The target is the KH-like domain of the GTPase Der from Thermotoga sp., and the starting design is a 64-residue minibinder. All structures and outcomes described here come from computation, with no experimental measurement.

Target sequence: TKVPSSAINSALQKVLAFTNLPRGLKIFFGLQVDIKPPTFLFFVNSIEKIKNPQKVFLRKLIRDYVFPFEGSPIFLKFKRSR

Starting design: EEEEEEEDEGEGELSPEENETVLEAFREMIRELAEAAKNGDKAAAEELREYLIILLDFLIYLYQ

In silico complex, binder last:
């Protein structure tokens, strides 16, 4: 299943309004870049600050607010940007 | 910057097809934000500026 980038980013904005990321970490933009398995790319200001809790948070955000992808892993990719 | 890509835990490397998907996503979102900004939405204008910076950084990455 391919989901639109607008859905991902709307969910991201909503959830970040009540979520505390590690100090200095910002997540700017996300999109789905592959279907099998569903793979999502997030543009961030610091890859070093993306640890397992951040990855768990993003997978949960996707499953809860975008699309469940039940029975499938969700792979994440990160790219540094400003 | 190159060092940052090498520090990805393997989840950040993109295929050529994924790169094209990223560019198309940027095209769509920039189009939407530009229309909103044209209609006076100051938040959309600021968001558009941020997305354009991210797109520029991505393009530099693609052609380095």
């Amino acid at each position: 299943t391919k989901v639109p980038s607008s859905a991902i980013n709307s969910a991201l904005q909503k959830v970040l309004a009540f979520t505390n990321l590690p100090r200095g970490l910002k997540i700017f933009f996300g999109l789905q870049v592959d279907i099998k398995p569903p793979t999502f790319l997030f543009f961030v200001n610091s890859i070093e600050k993306i640890k397992n809790p951040q990855k768990v948070f993003l997978r949960k955000l996707i499953r809860d607010y975008v699309f469940p992808f039940e029975g499938s892993p969700i792979f994440l990719k990160f790219k540094r940007s400003r | 910057e190159e060092e940052e890509e090498e520090e990805d835990e393997g989840e950040g490397e993109l295929s050529p097809e994924e790169n094209e998907t990223v560019l198309e996503a940027f095209r769509e979102m920039i189009r939407e934000l530009a229309e909103a900004a044209k209609n006076g939405d100051k938040a959309a204008a600021e968001e558009l500026r941020e997305y354009l910076i991210i797109l520029l950084d991505f393009l530099i990455y693609l052609y380095q």

The binder has an acidic N-terminal loop followed by two helices, which lie mainly against the target's strands. Leu14, in the loop, rests on target Leu41. In helix 1, Glu18 lies against target Val33 and forms a salt bridge with target Lys77, but sits near the like charge of target Asp34. Binder Val22, Ala25, Phe26 and Met29 cover a hydrophobic patch formed by target Phe29, Leu31 and Phe43.

In helix 2, Tyr51, Ile54 and Phe58 together cover target Phe28, Phe29 and Phe43, and Tyr61 leans on target Lys79. Binder Glu47 hydrogen-bonds to target Gln13, and binder Asp57 to target Ser81 and the backbone of target Arg82. Each mutant is built from and compared with the best design so far, called the working design.

## Mutant 1

The variant assessed here carries E5Y, E11W, E18Y and I53Q, and its predicted binding is weaker than that of the starting design. It cannot be placed reliably on the target. Of the replaced residues, only Glu18 has substantial contacts, so losing its salt bridge to target Lys77 or fitting a bulky ring beside target Val33 may contribute. The starting design is retained.

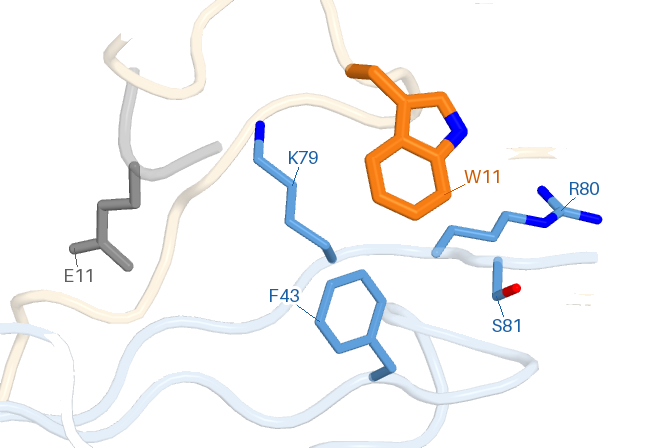
E11W near target Phe43, Lys79, Arg80 and Ser81, with the old binder overlaid on the new pose, the old side chain in gray, the new one in orange and target residues in blue. Only one of the repeated predictions is pictured each time, with dashes for its possible hydrogen bonds; the text counts only contacts that most of the models share.

## Mutant 2

Upon introduction of E11Y, V22M, F26I and D57G, the complex is predicted to form far less readily. No dependable pose emerges. Glycine cannot supply the side-chain hydrogen bonds expected of Asp57 at target Ser81 and Arg82, while the helix 1 mutations reshape the surface covering target Phe29, Leu31 and Phe43. Either could be responsible, and the mutations are discarded.

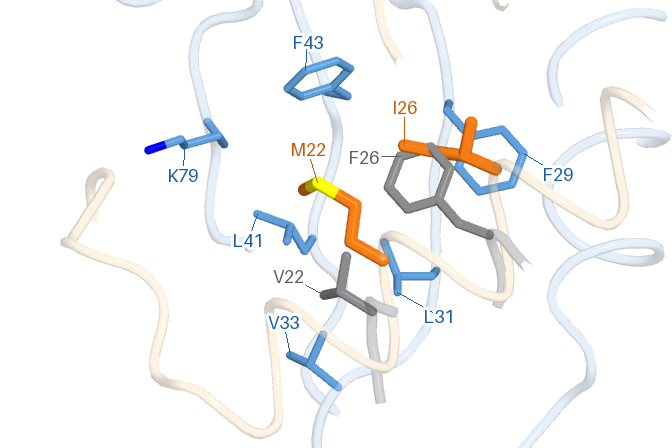
V22M and F26I with target Phe29, Leu31, Val33, Leu41 and Phe43.

## Mutant 3

All told, the F26L, E50N and L56R variant is predicted to bind more strongly. In helix 1, Leu26 keeps the contact with target Phe29 but gives up the one with target Phe43, so an aromatic ring appears dispensable here. In helix 2, Asn50 grazes target Arg82, where glutamate had no steady contact, and position 56 remains uninvolved. These modest differences do not clearly explain the gain. The mutant becomes the working design.

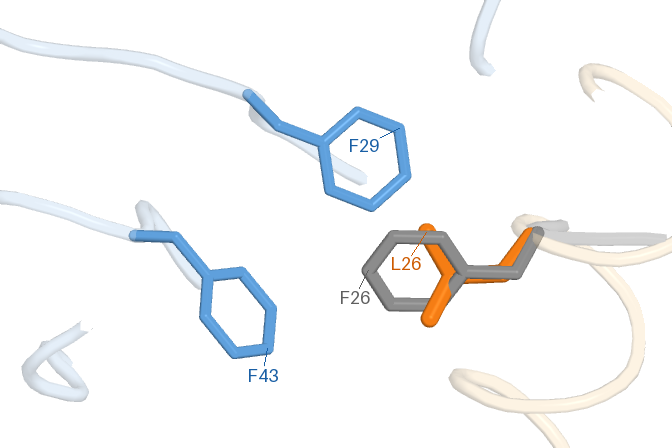
F26L with target Phe29 and Phe43.

## Mutant 4

Adding E4D, E7D, E9D and D57L should make binding much weaker. The model gives no trustworthy placement. The loop mutations preserve charge but shorten reach, which could break the salt bridge from Glu9 to target Lys55. Leu57 puts a nonpolar side chain where aspartate hydrogen-bonds to target Ser81 and Arg82, a plausible cost given mutant 2. None is kept.

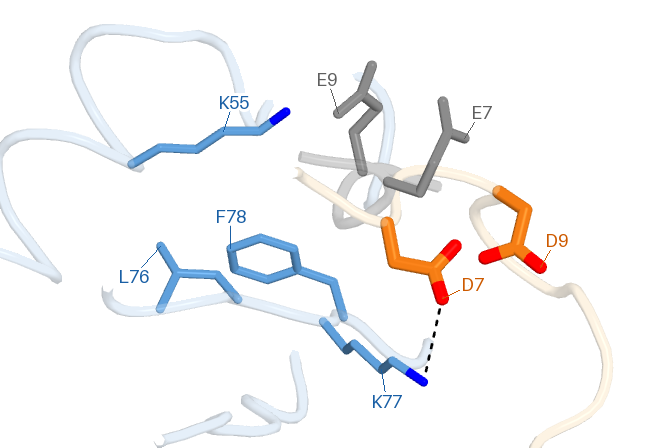
E7D and E9D with target Lys55, Leu76, Lys77 and Phe78.

## Mutant 5

Here E13D, E18V and V22M sharply lower predicted binding. The pose is uncertain, leaving only the old contacts as a guide. Val18 cannot form the salt bridge to target Lys77, and the longer Met22 may fit poorly where valine meets target Leu31 and Phe43. The working design is unchanged.

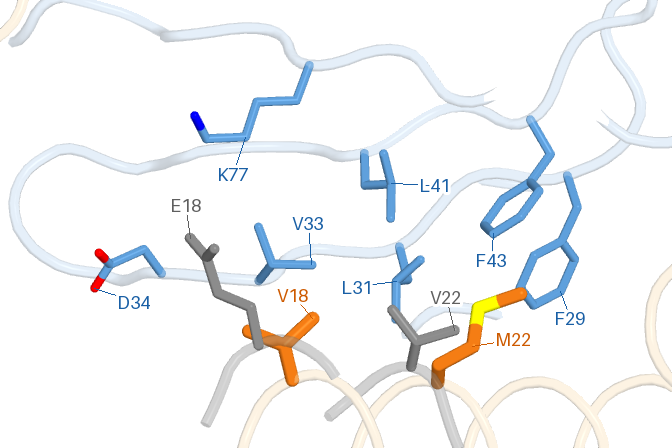
V22M and E18V with target Leu31, Val33, Asp34, Phe43 and Lys77.

## Mutant 6

This variant combines E4D, E13N, E18Q and A25T, and its computed binding is stronger than that of the working design. Gln18 stays against target Val33 and exchanges the salt bridge with target Lys77 for a hydrogen bond to target Asp34. The neutral amide probably relieves repulsion between the two carboxylates.

In the loop, Asn13 gains a backbone hydrogen bond to target Lys77, while Asp4 has no stable partner. Thr25 rests on target Leu31 as alanine did. Binder Glu47 loses its bond to target Gln13, and binder Ile54 its contact with target Phe28. All four mutations are carried forward.

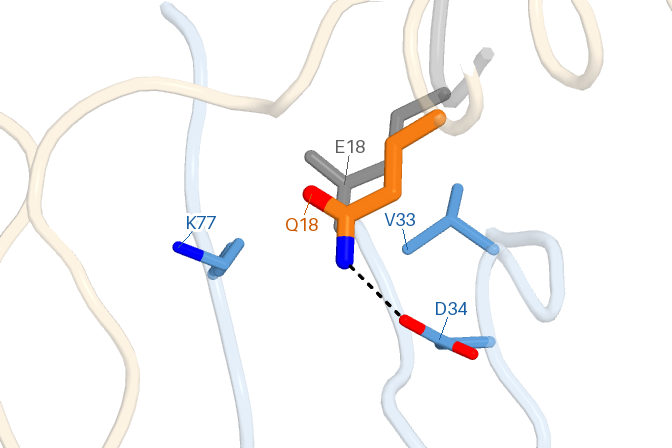
E18Q with target Val33, Asp34 and Lys77.

## Mutant 7

With D4E, N13E, Q18M and T25E, the complex is expected to form about as readily. The hydrogen bonds from binder positions 13 and 18 disappear. However, Met18 lies against target Val33, Asp34 and Lys77, and Glu25 adds a hydrogen bond to target Ser5 while still touching target Leu31. The gains and losses may offset each other, and the working design stands.

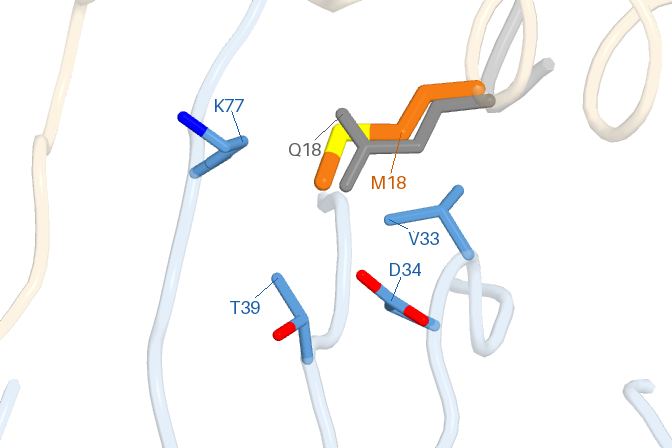
Q18M with target Val33, Asp34, Thr39 and Lys77.

## Mutant 8

Overall, the E6W, N50Q and I54V variant is modelled to bind more weakly. Gln50 meets target Phe28 but lacks the hydrogen bond that Asn50 now makes to target Arg82, suggesting that the extra methylene misplaces the amide. Val54 still contacts target Phe29 and Phe43, and Trp6 only skims the surface. Binder Met29 also comes away from target Phe29. The mutant is set aside.

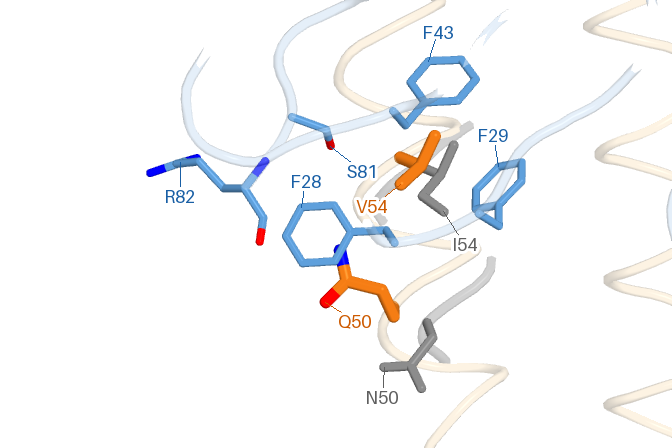
I54V and N50Q with target Phe28, Phe29, Phe43, Ser81 and Arg82.

## Mutant 9

Introducing A43V and I54G should make binding tighter. Position 43 of the binder has no persistent target contact before or after. Gly54 only brushes target Phe29, Phe43 and Ser81, whereas isoleucine packed against both rings.

Elsewhere, binder Gly12 gains a backbone hydrogen bond to target Lys77, and binder Leu14 and Gln18 settle against target Val33 and Asp34, respectively. Binder Val22 loses target Phe43, and binder Met29 loses target Phe29. Although glycine usually destabilizes a helix, removing bulk here may let the binder seat better overall. Both mutations are adopted.

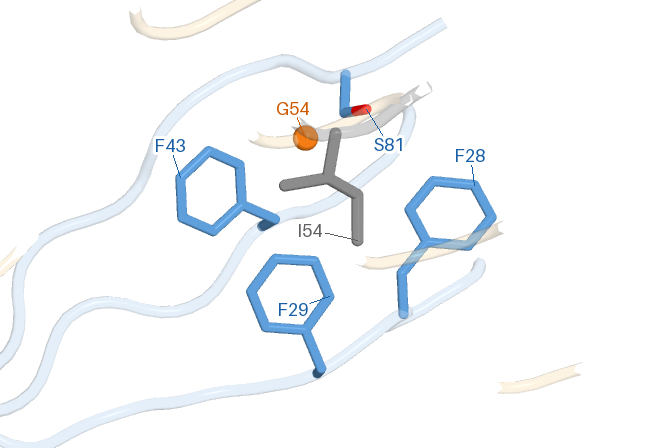
I54G with target Phe28, Phe29, Phe43 and Ser81.

## Mutant 10

Here E9W, T25I and G54N greatly reduce computed binding. Asn54 touches target Phe29 and hydrogen-bonds to target Ser81, Trp9 reaches target Ile47 and Lys79, and Ile25 stays on target Leu31. Yet the binder shifts, and its Asn50 leaves target Phe28 and Phe29. The new contacts may come at the expense of the overall fit, and the mutations are dropped.

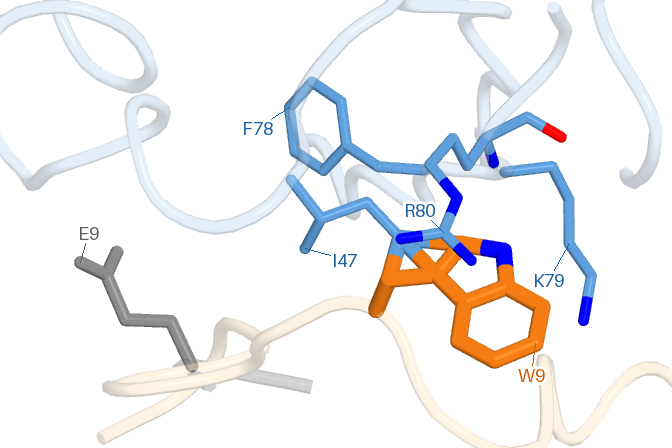
E9W with target Ile47, Phe78, Lys79 and Arg80, the old binder overlaid on the new pose.

## Mutant 11

For the variant carrying E3W, E9W, V22M and Y51M, predicted binding is far weaker than that of the working design. Met51 still meets target Phe29 but, lacking a hydroxyl, loses the hydrogen bonds of Tyr51 to target Ser5 and Asn9. In a shifted pose, Met22 trades target Val33 for Lys79. Trp9 lies on target Phe75, while Trp3 finds no partner. Lost polar contacts and altered helix 1 packing may both matter. The mutant is not retained.

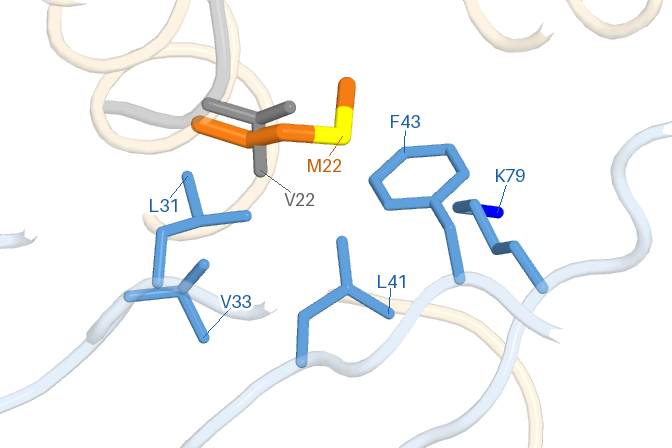
V22M with target Leu31, Val33, Leu41, Phe43 and Lys79.

## Mutant 12

Upon introduction of G10E, Q18S and N50Q, the modelled complex forms much less readily. Its geometry cannot be assigned with confidence. Serine is probably too short to span target Val33 and Asp34 as Gln18 does, and Gln50 may again miss target Arg82. Replacing Gly10 could also restrict the loop. The working design stays as it is.

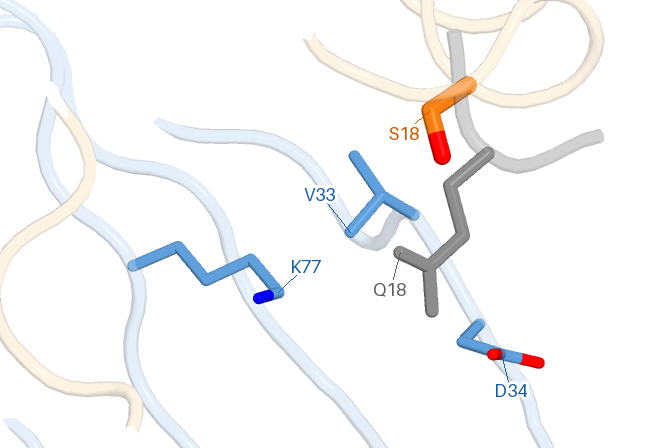
Q18S with target Val33, Asp34 and Lys77.

## Mutant 13

All told, the G12V, N50Q and G54V variant is expected to bind far more weakly. Val12 touches target Lys77 without the backbone hydrogen bond made by glycine. Gln50 loses the bond to target Arg82 and nearly all packing on target Phe28 and Phe29. Val54 reaches target Phe43, but the binder moves and its Leu14 leaves target Val33 and Lys77. Both ends of the interface appear disturbed, and the mutations are rejected.

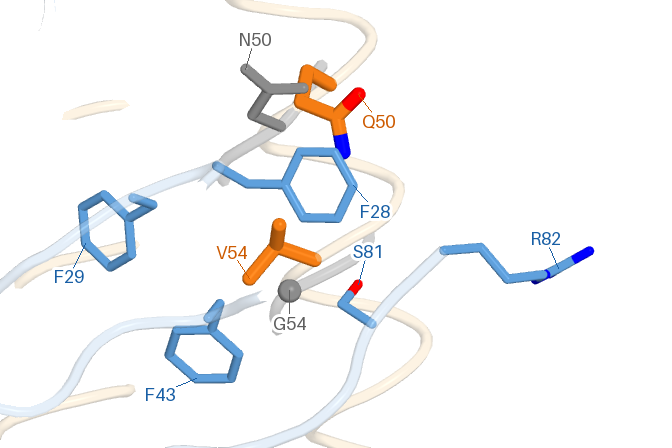
G54V and N50Q with target Phe28, Phe29, Phe43, Ser81 and Arg82.

## Mutant 14

Adding E5S and G54I should make binding weaker. Ser5 gives up only marginal loop contacts. Ile54 regains target Phe29 and Phe43, but binder Leu14 loses target Val33, and binder Met29 loses target Ser5 and Ser6. This partly reverses mutant 9 and supports the inference that bulk at position 54 hinders seating, although neither mutant changes that position alone. Gly54 and Glu5 are kept.

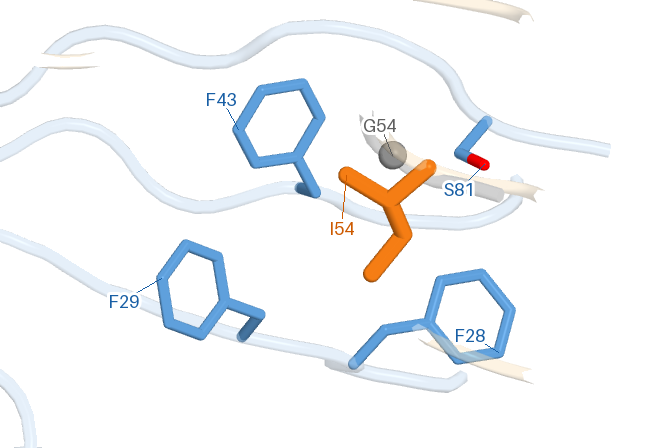
G54I with target Phe28, Phe29, Phe43 and Ser81.

## Mutant 15

Here E1Q, E11H, T21I and L33A raise predicted binding. Ile21 offers target Val33 a more hydrophobic partner than threonine, while binder positions 1 and 33 remain outside the interface. His11 only grazes target Lys55, giving up the salt bridge to target Arg59 and the contact with target Leu76.

In the shifted pose, binder Glu7 takes over that salt bridge, Glu9 rests on target Phe75 and Met29 returns to target Phe29, though Tyr51 loses its bond to target Ser5. The gain may reflect the rearranged loop, better helix 1 packing or both. This mutant becomes the working design.

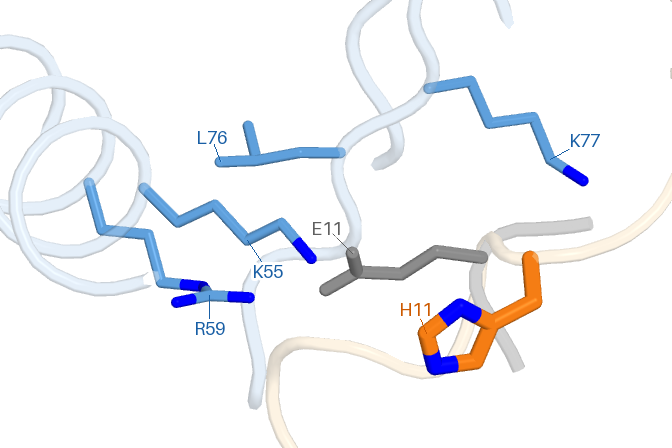
E11H with target Lys55, Arg59, Leu76 and Lys77.

## Mutant 16

The variant assessed here carries D4E, E7D and I53F, and its computed binding is on par with that of the working design. Phe53 lies against target Arg82 as isoleucine does, and position 4 remains free. The shorter Asp7 loses target Arg59, and binder Glu9 leaves target Phe75, so these loop contacts either contribute little or are compensated. The mutations are not carried forward.

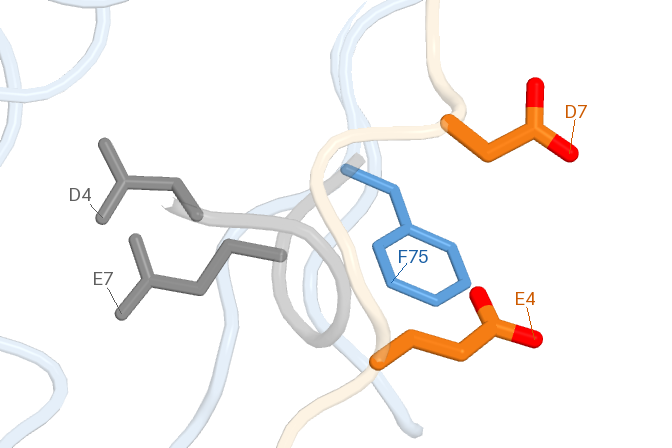
E7D and D4E with target Phe75, the old binder overlaid on the new pose.

## Mutant 17

With E6W, L14F, G54N and F58L, the complex is predicted to form far less readily. No reliable arrangement is found. Phe14 may crowd the site that leucine fills among target Val33, Lys77 and Lys79. Leu58 offers less surface to target Phe43 and Lys79, and Asn54 again adds bulk in place of glycine. These possible costs cannot be separated, and the working design is retained.

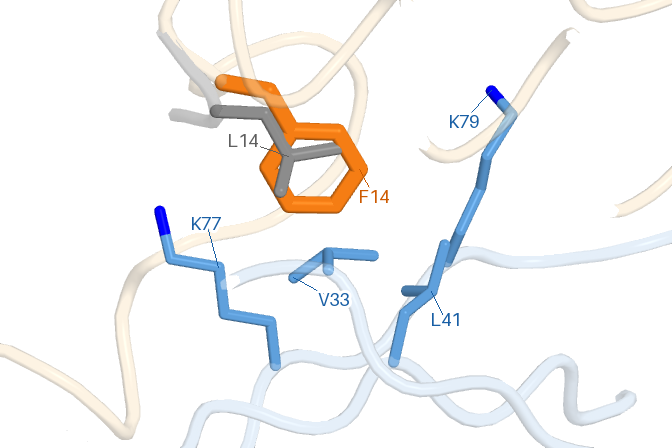
L14F with target Val33, Leu41, Lys77 and Lys79.

## Final design

The best design is mutant 15, which has a confidently modelled interface and far stronger predicted binding than the starting design. It carries E1Q, E4D, E11H, E13N, E18Q, T21I, A25T, F26L, L33A, A43V, E50N, I54G and L56R.

Final sequence: QEEDEEEDEGHGNLSPEQNEIVLETLREMIREAAEAAKNGDKVAAEELRNYLIGLRDFLIYLYQ

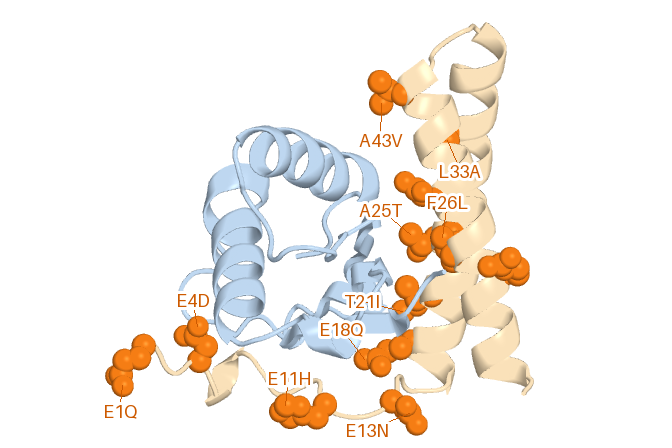
The final complex, with the target in pale blue, the binder in pale orange and side chains that differ from the start as orange spheres.

## What the target favors

Because every mutant combines mutations, preferences at single positions are inferred. The predictions favor moderately sized, largely nonpolar side chains at binder Leu14, Ile21, Val22, Thr25, Leu26 and Met29, covering target Phe29, Leu31, Val33 and Leu41. Aromatic Tyr51, Phe58 and Tyr61 on helix 2 extend this surface over target Phe29, Phe43 and Lys79, with glycine preferred at position 54.

At the edges, they favor polar groups of suitable length: Gln18 for target Asp34 (methionine appears tolerated), Asn50 for target Arg82, and Asp57 for target Ser81 and the adjacent backbone. The binder loop hydrogen-bonds through its backbone to target Lys77. Its acidic Glu7 and Asp8 complement target Lys55 and Arg59, although the Glu7 contact seems dispensable.

The predictions argue against enlarging Gly54, lengthening Asn50 to glutamine or Val22 to methionine, replacing Asp57, and placing large aromatic residues in the loop. Each recurs in mutants with weaker computed binding, in some cases even when the new side chain gains contacts of its own.